# Reading a minibinder's interface with LexA

The target is LexA, the bacterial repressor of the SOS response to DNA damage.

Target sequence: MPSDSQYLAALRSYYAKHKTLPSYAAIGRLVGLSSKASVAQMIGRLKEQQFLDSAPDRRLRPGKRFFERSIGENLHAGLPSPVEEAILDDLSIDSYLIRDPTNTMLIRVKGDSMVDAGILEKDIVVVERQSTALDGQIVVAVLEGELTLKRLRLDQGRPILLPENQNYAAIQPTEDFTILGVVVGLVRHY

Starting minibinder, 66 residues: SKQPILLMFLYKKDGKQVLLAYVFKNVDDEAYAIIRKTEKEVKDLIAQKKYDEAEKKFEDLVKRLQ

This is the structural model for those sequences.
């Protein structure tokens, strides 16, 4: 008899392809359960574990653990590591990168002014919208009506916006900039 | 460790742009918490268009922590 982890894997695969979960009737066919009672019990167990949830209209939807993935530990770059020594823990990339979803935005990077901070063109920066910034943080600023990424330096009570690329000049804005938010994460797809 | 913190707001009041900005020096954990709490209060007041209250709260914070 398949385990709940195998049922969950089938539902995750269905969701990846269809961007929705199947109906209860379709779930039985998908996972090989012929009894409505068996399907309901399996769904109940997955809801208890927070992998699944119900909308107010009783539609099945992903729970908060549905998008978690295993994370391996102790991987050393450049040398093979035994796979069996990886720690099987769970992490959702979304929850790892986004602490405050209602105040977080994603911005695709254009240009190369931040390459020395490891931020490349076409990267996506994770930005928490806020009106404060610490010395040394990477900020999204509005300068002359345009968004820009810079490192903030607070020198003798003066904000200075630094590129992370020696081909660009530092900006000491006298009036017309504001902070949109602080960069707290980076996503790069190869 | 303690670091300088920039706090700034930009908004329209009566068709004109207003900038409130200050750099706090040597901010410890307690002052940081006060600044972050005031940030939320000022942002909320600006969103409610209560600009005089927002500006006073900002000014009071600066006087308190300068």
């Amino acid at each position: 008899m398949p385990s709940d982890s195998q049922y969950l894997a089938a539902l995750r695969s269905y969701y990846a392809k269809h961007k929705t979960l199947p109906s209860y009737a379709a779930i039985g066919r998908l996972v090989g359960l012929s009894s409505k009672a068996s399907v309901a019990q399996m769904i109940g167990r997955l809801k208890e574990q927070q992998f699944l949830d119900s909308a107010p209209d009783r539609r099945l939807r992903p729970g908060k653990r549905f998008f978690e993935r295993s994370i391996g530990e102790n991987l050393h770059a450049g040398l093979p590591s035994p796979v069996e020594e990886a720690i099987l823990d769970d992490l959702s990339i979304d929850s790892y990168l986004i602490r405050d979803p209602t105040n977080t935005m994603l911005i695709r990077v254009k240009g190369d002014s931040m390459v020395d901070a490891g931020i490349l063109e076409k990267d996506i920066v994770v930005v928490e919208r806020q009106s404060t910034a610490l010395d040394g943080q990477i900020v999204v600023a509005v300068l002359e009506g345009e968004l820009t990424l810079k490192r903030l330096r607070l020198d003798q009570g003066r904000p200075i916006l630094l590129p992370e690329n020696q081909n660009y000049a530092a900006i000491q804005p006298t009036e017309d900039f504001t902070i949109l938010g602080v960069v707290v994460g980076l996503v790069r797809h190869y | 460790s303690k670091q300088p913190i920039l706090l700034m707001f930009l908004y329209k009041k009566d068709g004109k742009q207003v900038l409130l900005a200050y750099v706090f020096k040597n901010v410890d954990d307690e002052a940081y918490a006060i600044i972050r709490k005031t940030e939320k209060e000022v942002k909320d007041l600006i969103a409610q268009k209560k600009y005089d209250e927002a500006e006073k709260k900002f000014e009071d914070l600066v006087k308190r922590l300068q």

The site combines LexA's loop from Gln130 to Asp135, a hydrophobic patch including Leu152, Leu154, Pro159 and Ile179, and the neighbouring stretch from Pro173 to Thr178. The binder meets it with two strands and a helix.

All structures and binding effects here are model predictions, and experiments might show something different. Each variant is made from, and compared with, the best design so far, called the template.

## The helix and first strand

Would I35L make the binder hold LexA any differently from the template?

Prediction: Yes, far more weakly. Binder Ile35, in the first helix, only grazes LexA's Thr132, yet with leucine there is no reliable bound arrangement. So slight a contact does not explain the loss.

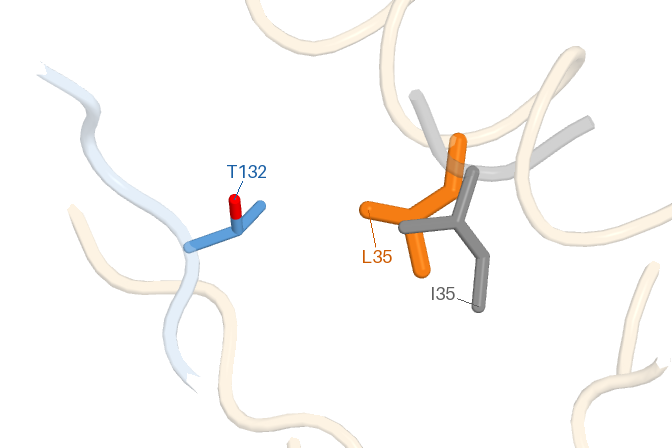
I35L near LexA's Thr132, with the old side chain in gray, the new one in orange and target residues in blue. The close-ups each come from a single predicted structure, whose polar contacts are dashed; some don't hold up in repeat predictions, and the text doesn't count them.

What's the verdict on I35Q, at the same position?

Prediction: Unfavourable, with much weaker binding. A polar amide replaces the hydrocarbon beside LexA's Thr132, and the binder's placement again becomes uncertain. Since leucine also fails, isoleucine's particular shape may support the binder's own fold. Ile35 stays.

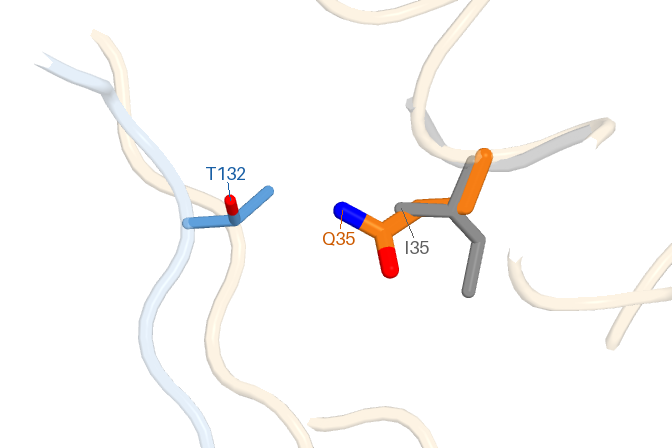
I35Q laid onto the template's pose, beside LexA's Thr132.

Which way does affinity move with L6Y, in the first strand?

Prediction: Sharply downward. Binder Leu6 makes a backbone hydrogen bond with LexA's Ala133 and nestles against its Leu152, Leu154, Pro159 and Ile179. Tyrosine yields no convincing complex, perhaps because its ring and hydroxyl fit this patch poorly.

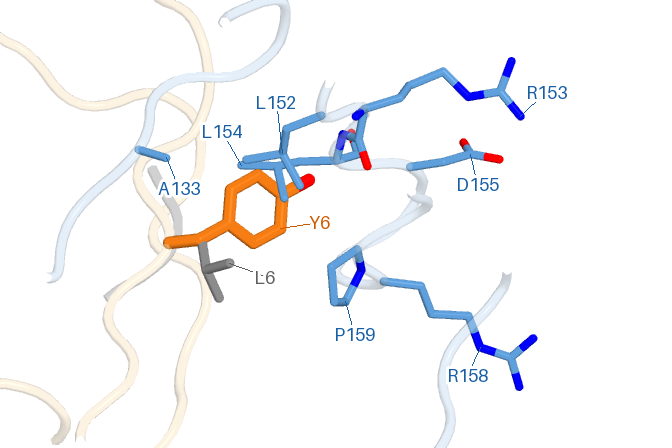
L6Y overlaid on the template's pose, with LexA's Ala133, Leu152, Leu154 and Pro159.

Is the I5V variant better, worse or the same as the template at binding LexA?

Prediction: Better. Binder Ile5, on the same strand, touches LexA's Thr132 and Leu134, while valine here touches only Leu134. Valine keeps the branching that suits a strand and may sit more easily against the loop, though the contacts alone do not explain the gain. I5V joins the template.

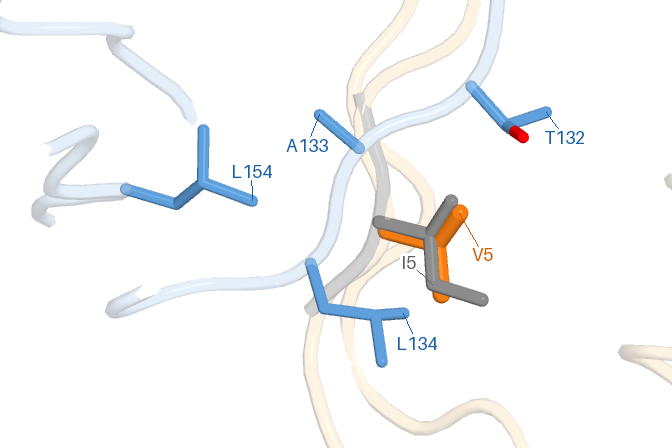
I5V among LexA's Thr132, Ala133, Leu134 and Leu154.

Does L6Q hurt binding?

Prediction: Yes, badly. In the updated template, Leu6 rests against LexA's Leu152, Leu154 and Ile179. With glutamine, the binder cannot be placed reliably. Burying an amide among hydrocarbons probably costs it hydrogen bonds to water without replacing them.

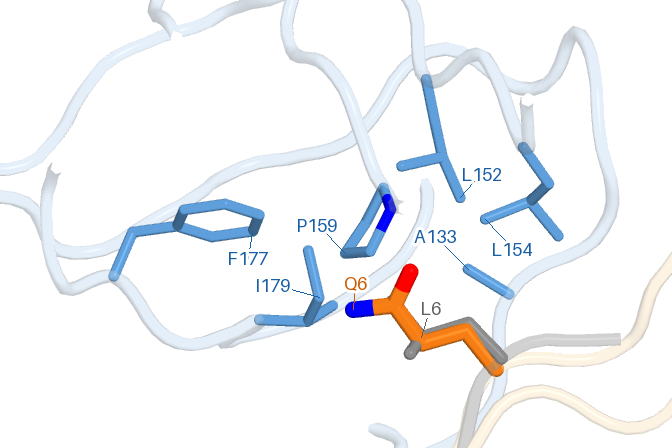
L6Q superimposed on the template's pose, near LexA's Leu152, Leu154 and Ile179.

Would L6W alter how tightly the binder holds LexA?

Prediction: Yes, it binds far more weakly. Leucine's fit against the same patch gives way to an uncertain complex. Tryptophan is largely hydrophobic but much bulkier, which suggests that size and shape matter here too. Leu6 stays.

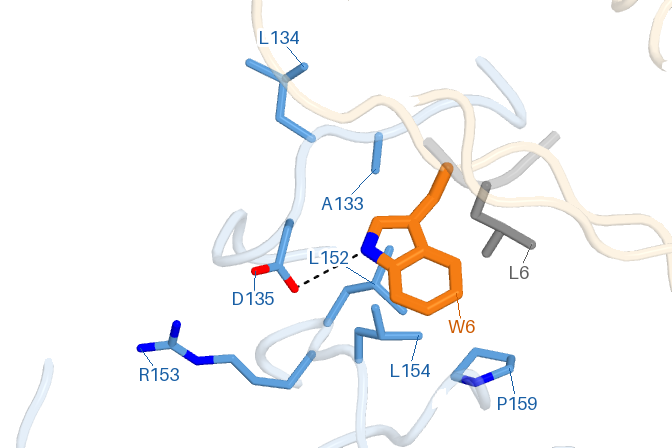
L6W with LexA's Ala133, Leu152, Leu154 and Pro159.

What's the verdict on L7K, one step along the strand?

Prediction: Unfavourable, with far weaker binding. Binder Leu7 lies against LexA's Ser131 and Thr132, and lysine leaves no dependable binding geometry. Although those neighbours are polar, the position may be too enclosed for a charge.

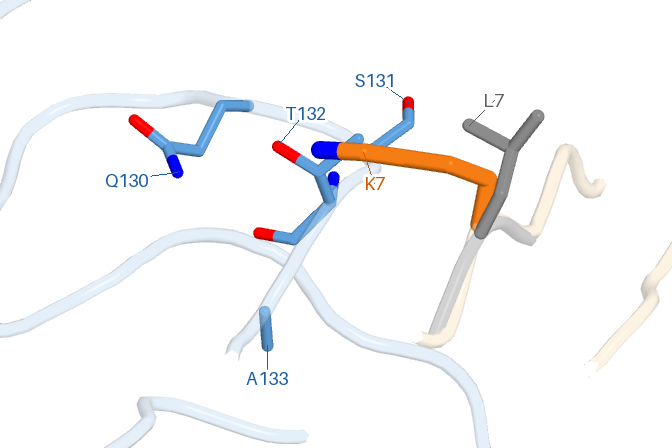
L7K laid onto the template's pose, alongside LexA's loop from Gln130 to Ala133.

## Facing LexA's strands and their adjoining loops

In which direction does M8S move affinity?

Prediction: Upward. Binder Met8, in the first strand, leans on LexA's Phe177, Thr178 and Ile179. Serine keeps the backbone pairing with LexA's Ser131 and adds hydrogen bonds to Thr178 and the backbone of Ile179. Elsewhere, binder Leu6 gains contact with LexA's Phe177, and binder Gln17 hydrogen-bonds to its Asp176. A short polar side chain seems to suit this strand's available bonding groups. M8S is carried forward.

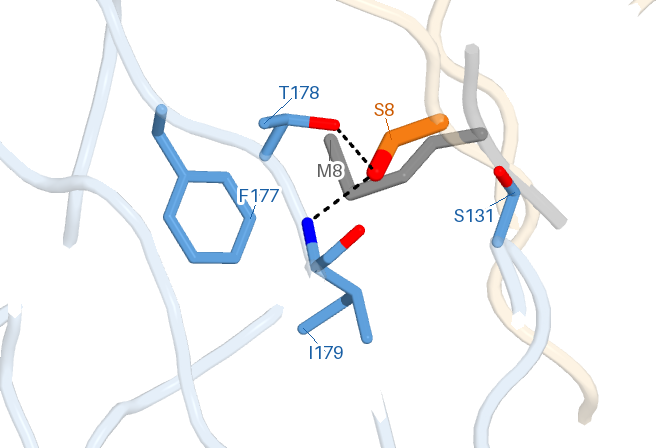
M8S with LexA's Ser131, Phe177, Thr178 and Ile179.

Is K25Q, in a binder loop, better, worse or the same for binding?

Prediction: Better. Lysine and glutamine both merely brush LexA's Gln156 and Gly157, so the contacts offer no explanation. Removing the positive charge might matter. The template takes on K25Q.

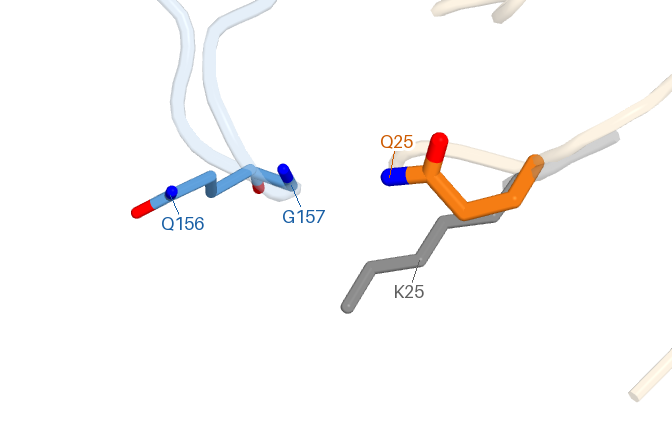
K25Q beside LexA's Gln156 and Gly157.

Does L6S weaken the binder's hold?

Prediction: Yes, greatly. Binder Leu6 now touches LexA's Leu152, Leu154, Phe177 and Ile179. Serine preserves the backbone bond to Ala133 but reaches only Leu154 within that patch. A new contact between binder Glu39 and LexA's Gln130 apparently cannot make up for the lost hydrophobic packing.

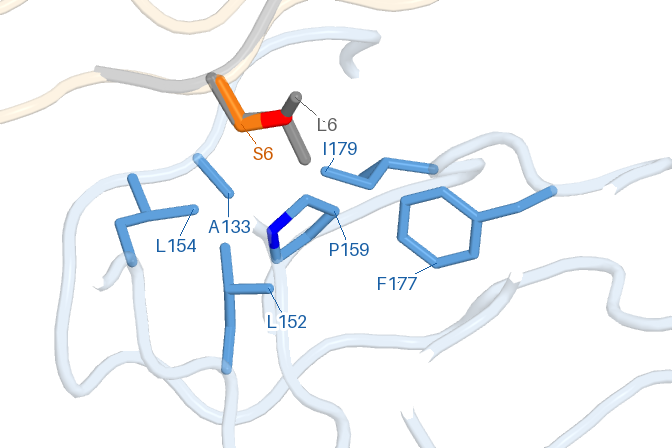
L6S facing LexA's Ala133, Leu152, Leu154, Phe177 and Ile179.

## Around LexA's Ser131, Thr132 and Ala133

Would R36E, in the first helix, make any difference to binding?

Prediction: Yes, binding is weaker. Binder Arg36 lies against LexA's Thr132 and hydrogen-bonds to it, whereas glutamate makes no lasting contact with the target. Binder Tyr32 also loses touch with LexA's Leu134. The shorter, oppositely charged side chain probably cannot reproduce arginine's reach or hydrogen bonding, and Arg36 stays.

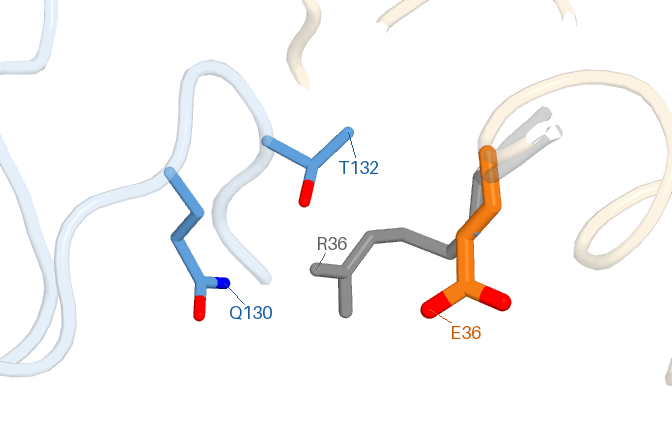
R36E near LexA's Gln130 and Thr132.

What's the verdict on S8Q?

Prediction: Unfavourable, with weaker binding. Glutamine keeps bonds to LexA's Ser131 and Ile179 and adds one to the backbone of Phe177, but loses serine's hydrogen bonds to Thr178. Binder Pro4 gains a backbone bond to LexA's Asp135, while binder Val5, Leu6 and Gln17 lose contacts with its Thr132, Phe177 and Asp176, respectively. Like methionine, glutamine may be too long for the strand to settle as well. Ser8 remains.

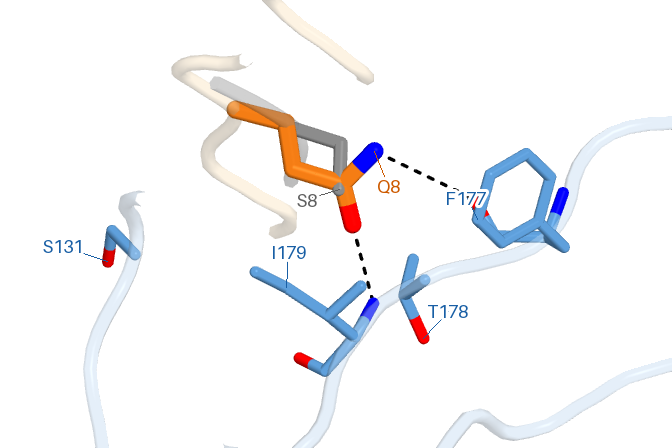
S8Q with LexA's Ser131, Phe177, Thr178 and Ile179.

Where does affinity go with L6E?

Prediction: Steeply downward. Binder Leu6 pairs with LexA's Ala133 and covers the hydrophobic patch, whereas glutamate gives no trustworthy complex. The likely cost is burying a negative charge among nonpolar side chains.

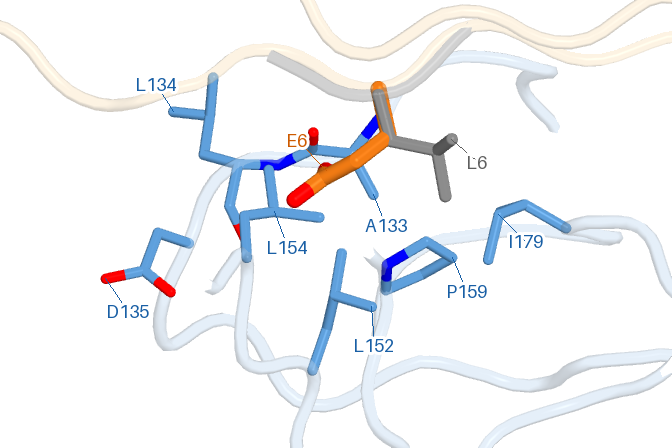
L6E overlaid on the template's pose, with LexA's Ala133, Leu152, Leu154 and Ile179.

## The binder's N-terminus and second strand

Does the K2G variant bind better than the template, worse, or the same?

Prediction: About the same. Neither lysine nor glycine at this loop position makes a persistent contact with LexA, which is consistent with the neutral result. The template keeps Lys2.

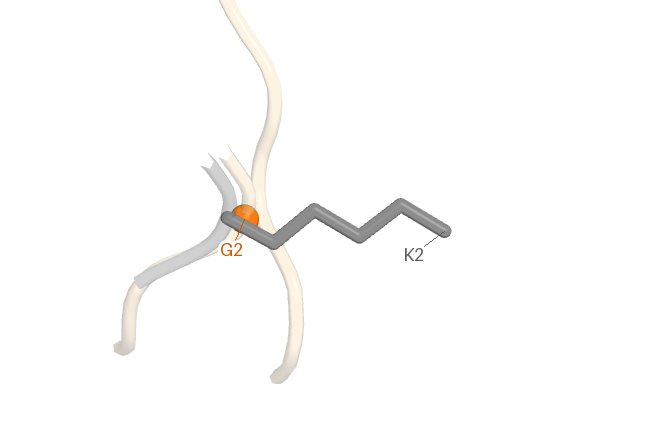
K2G, with no LexA residue close enough to be drawn.

Does A21R, in the second strand, hurt binding?

Prediction: No, it helps. Binder Ala21 has no stable contact with LexA. Arginine reaches the target's Pro159 and Phe177 and hydrogen-bonds to the backbones of Pro173, Glu175 and Phe177. Its long stem and hydrogen-donating tip plausibly suit this loop's carbonyl oxygens.

Other contacts shift too. Binder Leu6 and Val23 pick up LexA's Pro159, and binder Leu19 meets its Asp176, while binder Leu6, Gln17 and Tyr32 let go of its Phe177, Asp176 and Leu134, respectively. A21R is kept.

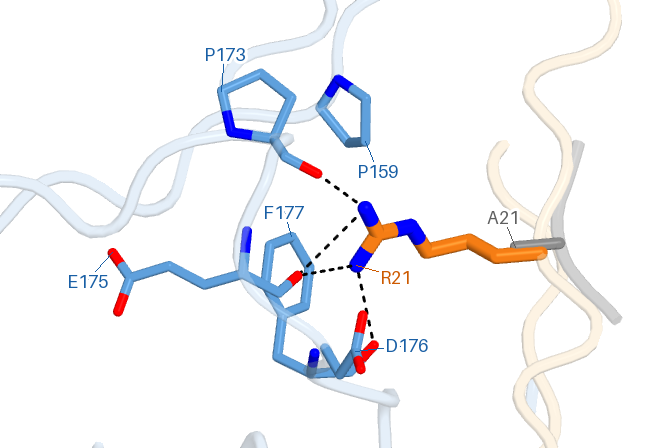
A21R with LexA's Pro159, Pro173, Glu175, Asp176 and Phe177.

## The whole interface

The best design of the series carries I5V, M8S, A21R and K25Q. It is predicted to bind far better than the starting design, and its interface is modelled with confidence.

Final sequence: SKQPVLLSFLYKKDGKQVLLRYVFQNVDDEAYAIIRKTEKEVKDLIAQKKYDEAEKKFEDLVKRLQ

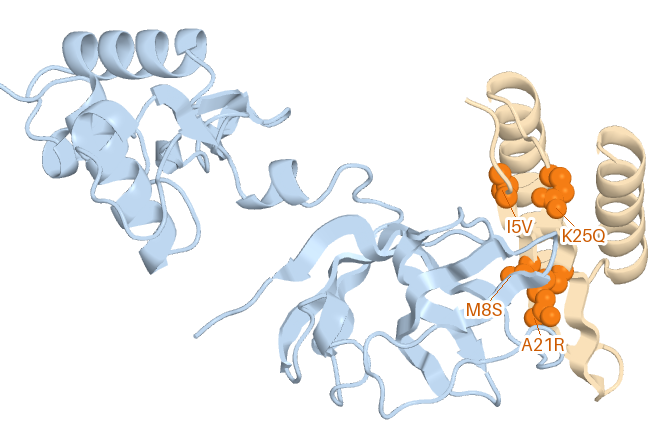
The final complex, with LexA in pale blue, the binder in pale orange and the side chains that differ from the start as orange spheres.

The predictions favour a binder strand that pairs with LexA's Ala133 and Ser131 through the backbone at positions 6 and 8. Position 6 wants leucine against the hydrophobic patch, and the aromatic, polar and charged replacements tried all fare far worse. Position 8 prefers a small serine, bonding to LexA's Thr178 and Ile179, over methionine or glutamine. Beside them, valine is favoured over isoleucine at 5, and leucine over lysine at 7.

Around that strand, the models favour arginine at 21 to reach LexA's loop backbone, and Arg36 and Glu39 against its Thr132, although Glu39 itself is never varied. They also prefer glutamine to lysine at 25 and isoleucine to leucine or glutamine at 35, for reasons the contacts leave open. Above all, they argue against disturbing Leu6 or Ile35, putting lysine at 7, or reversing the charge at 36.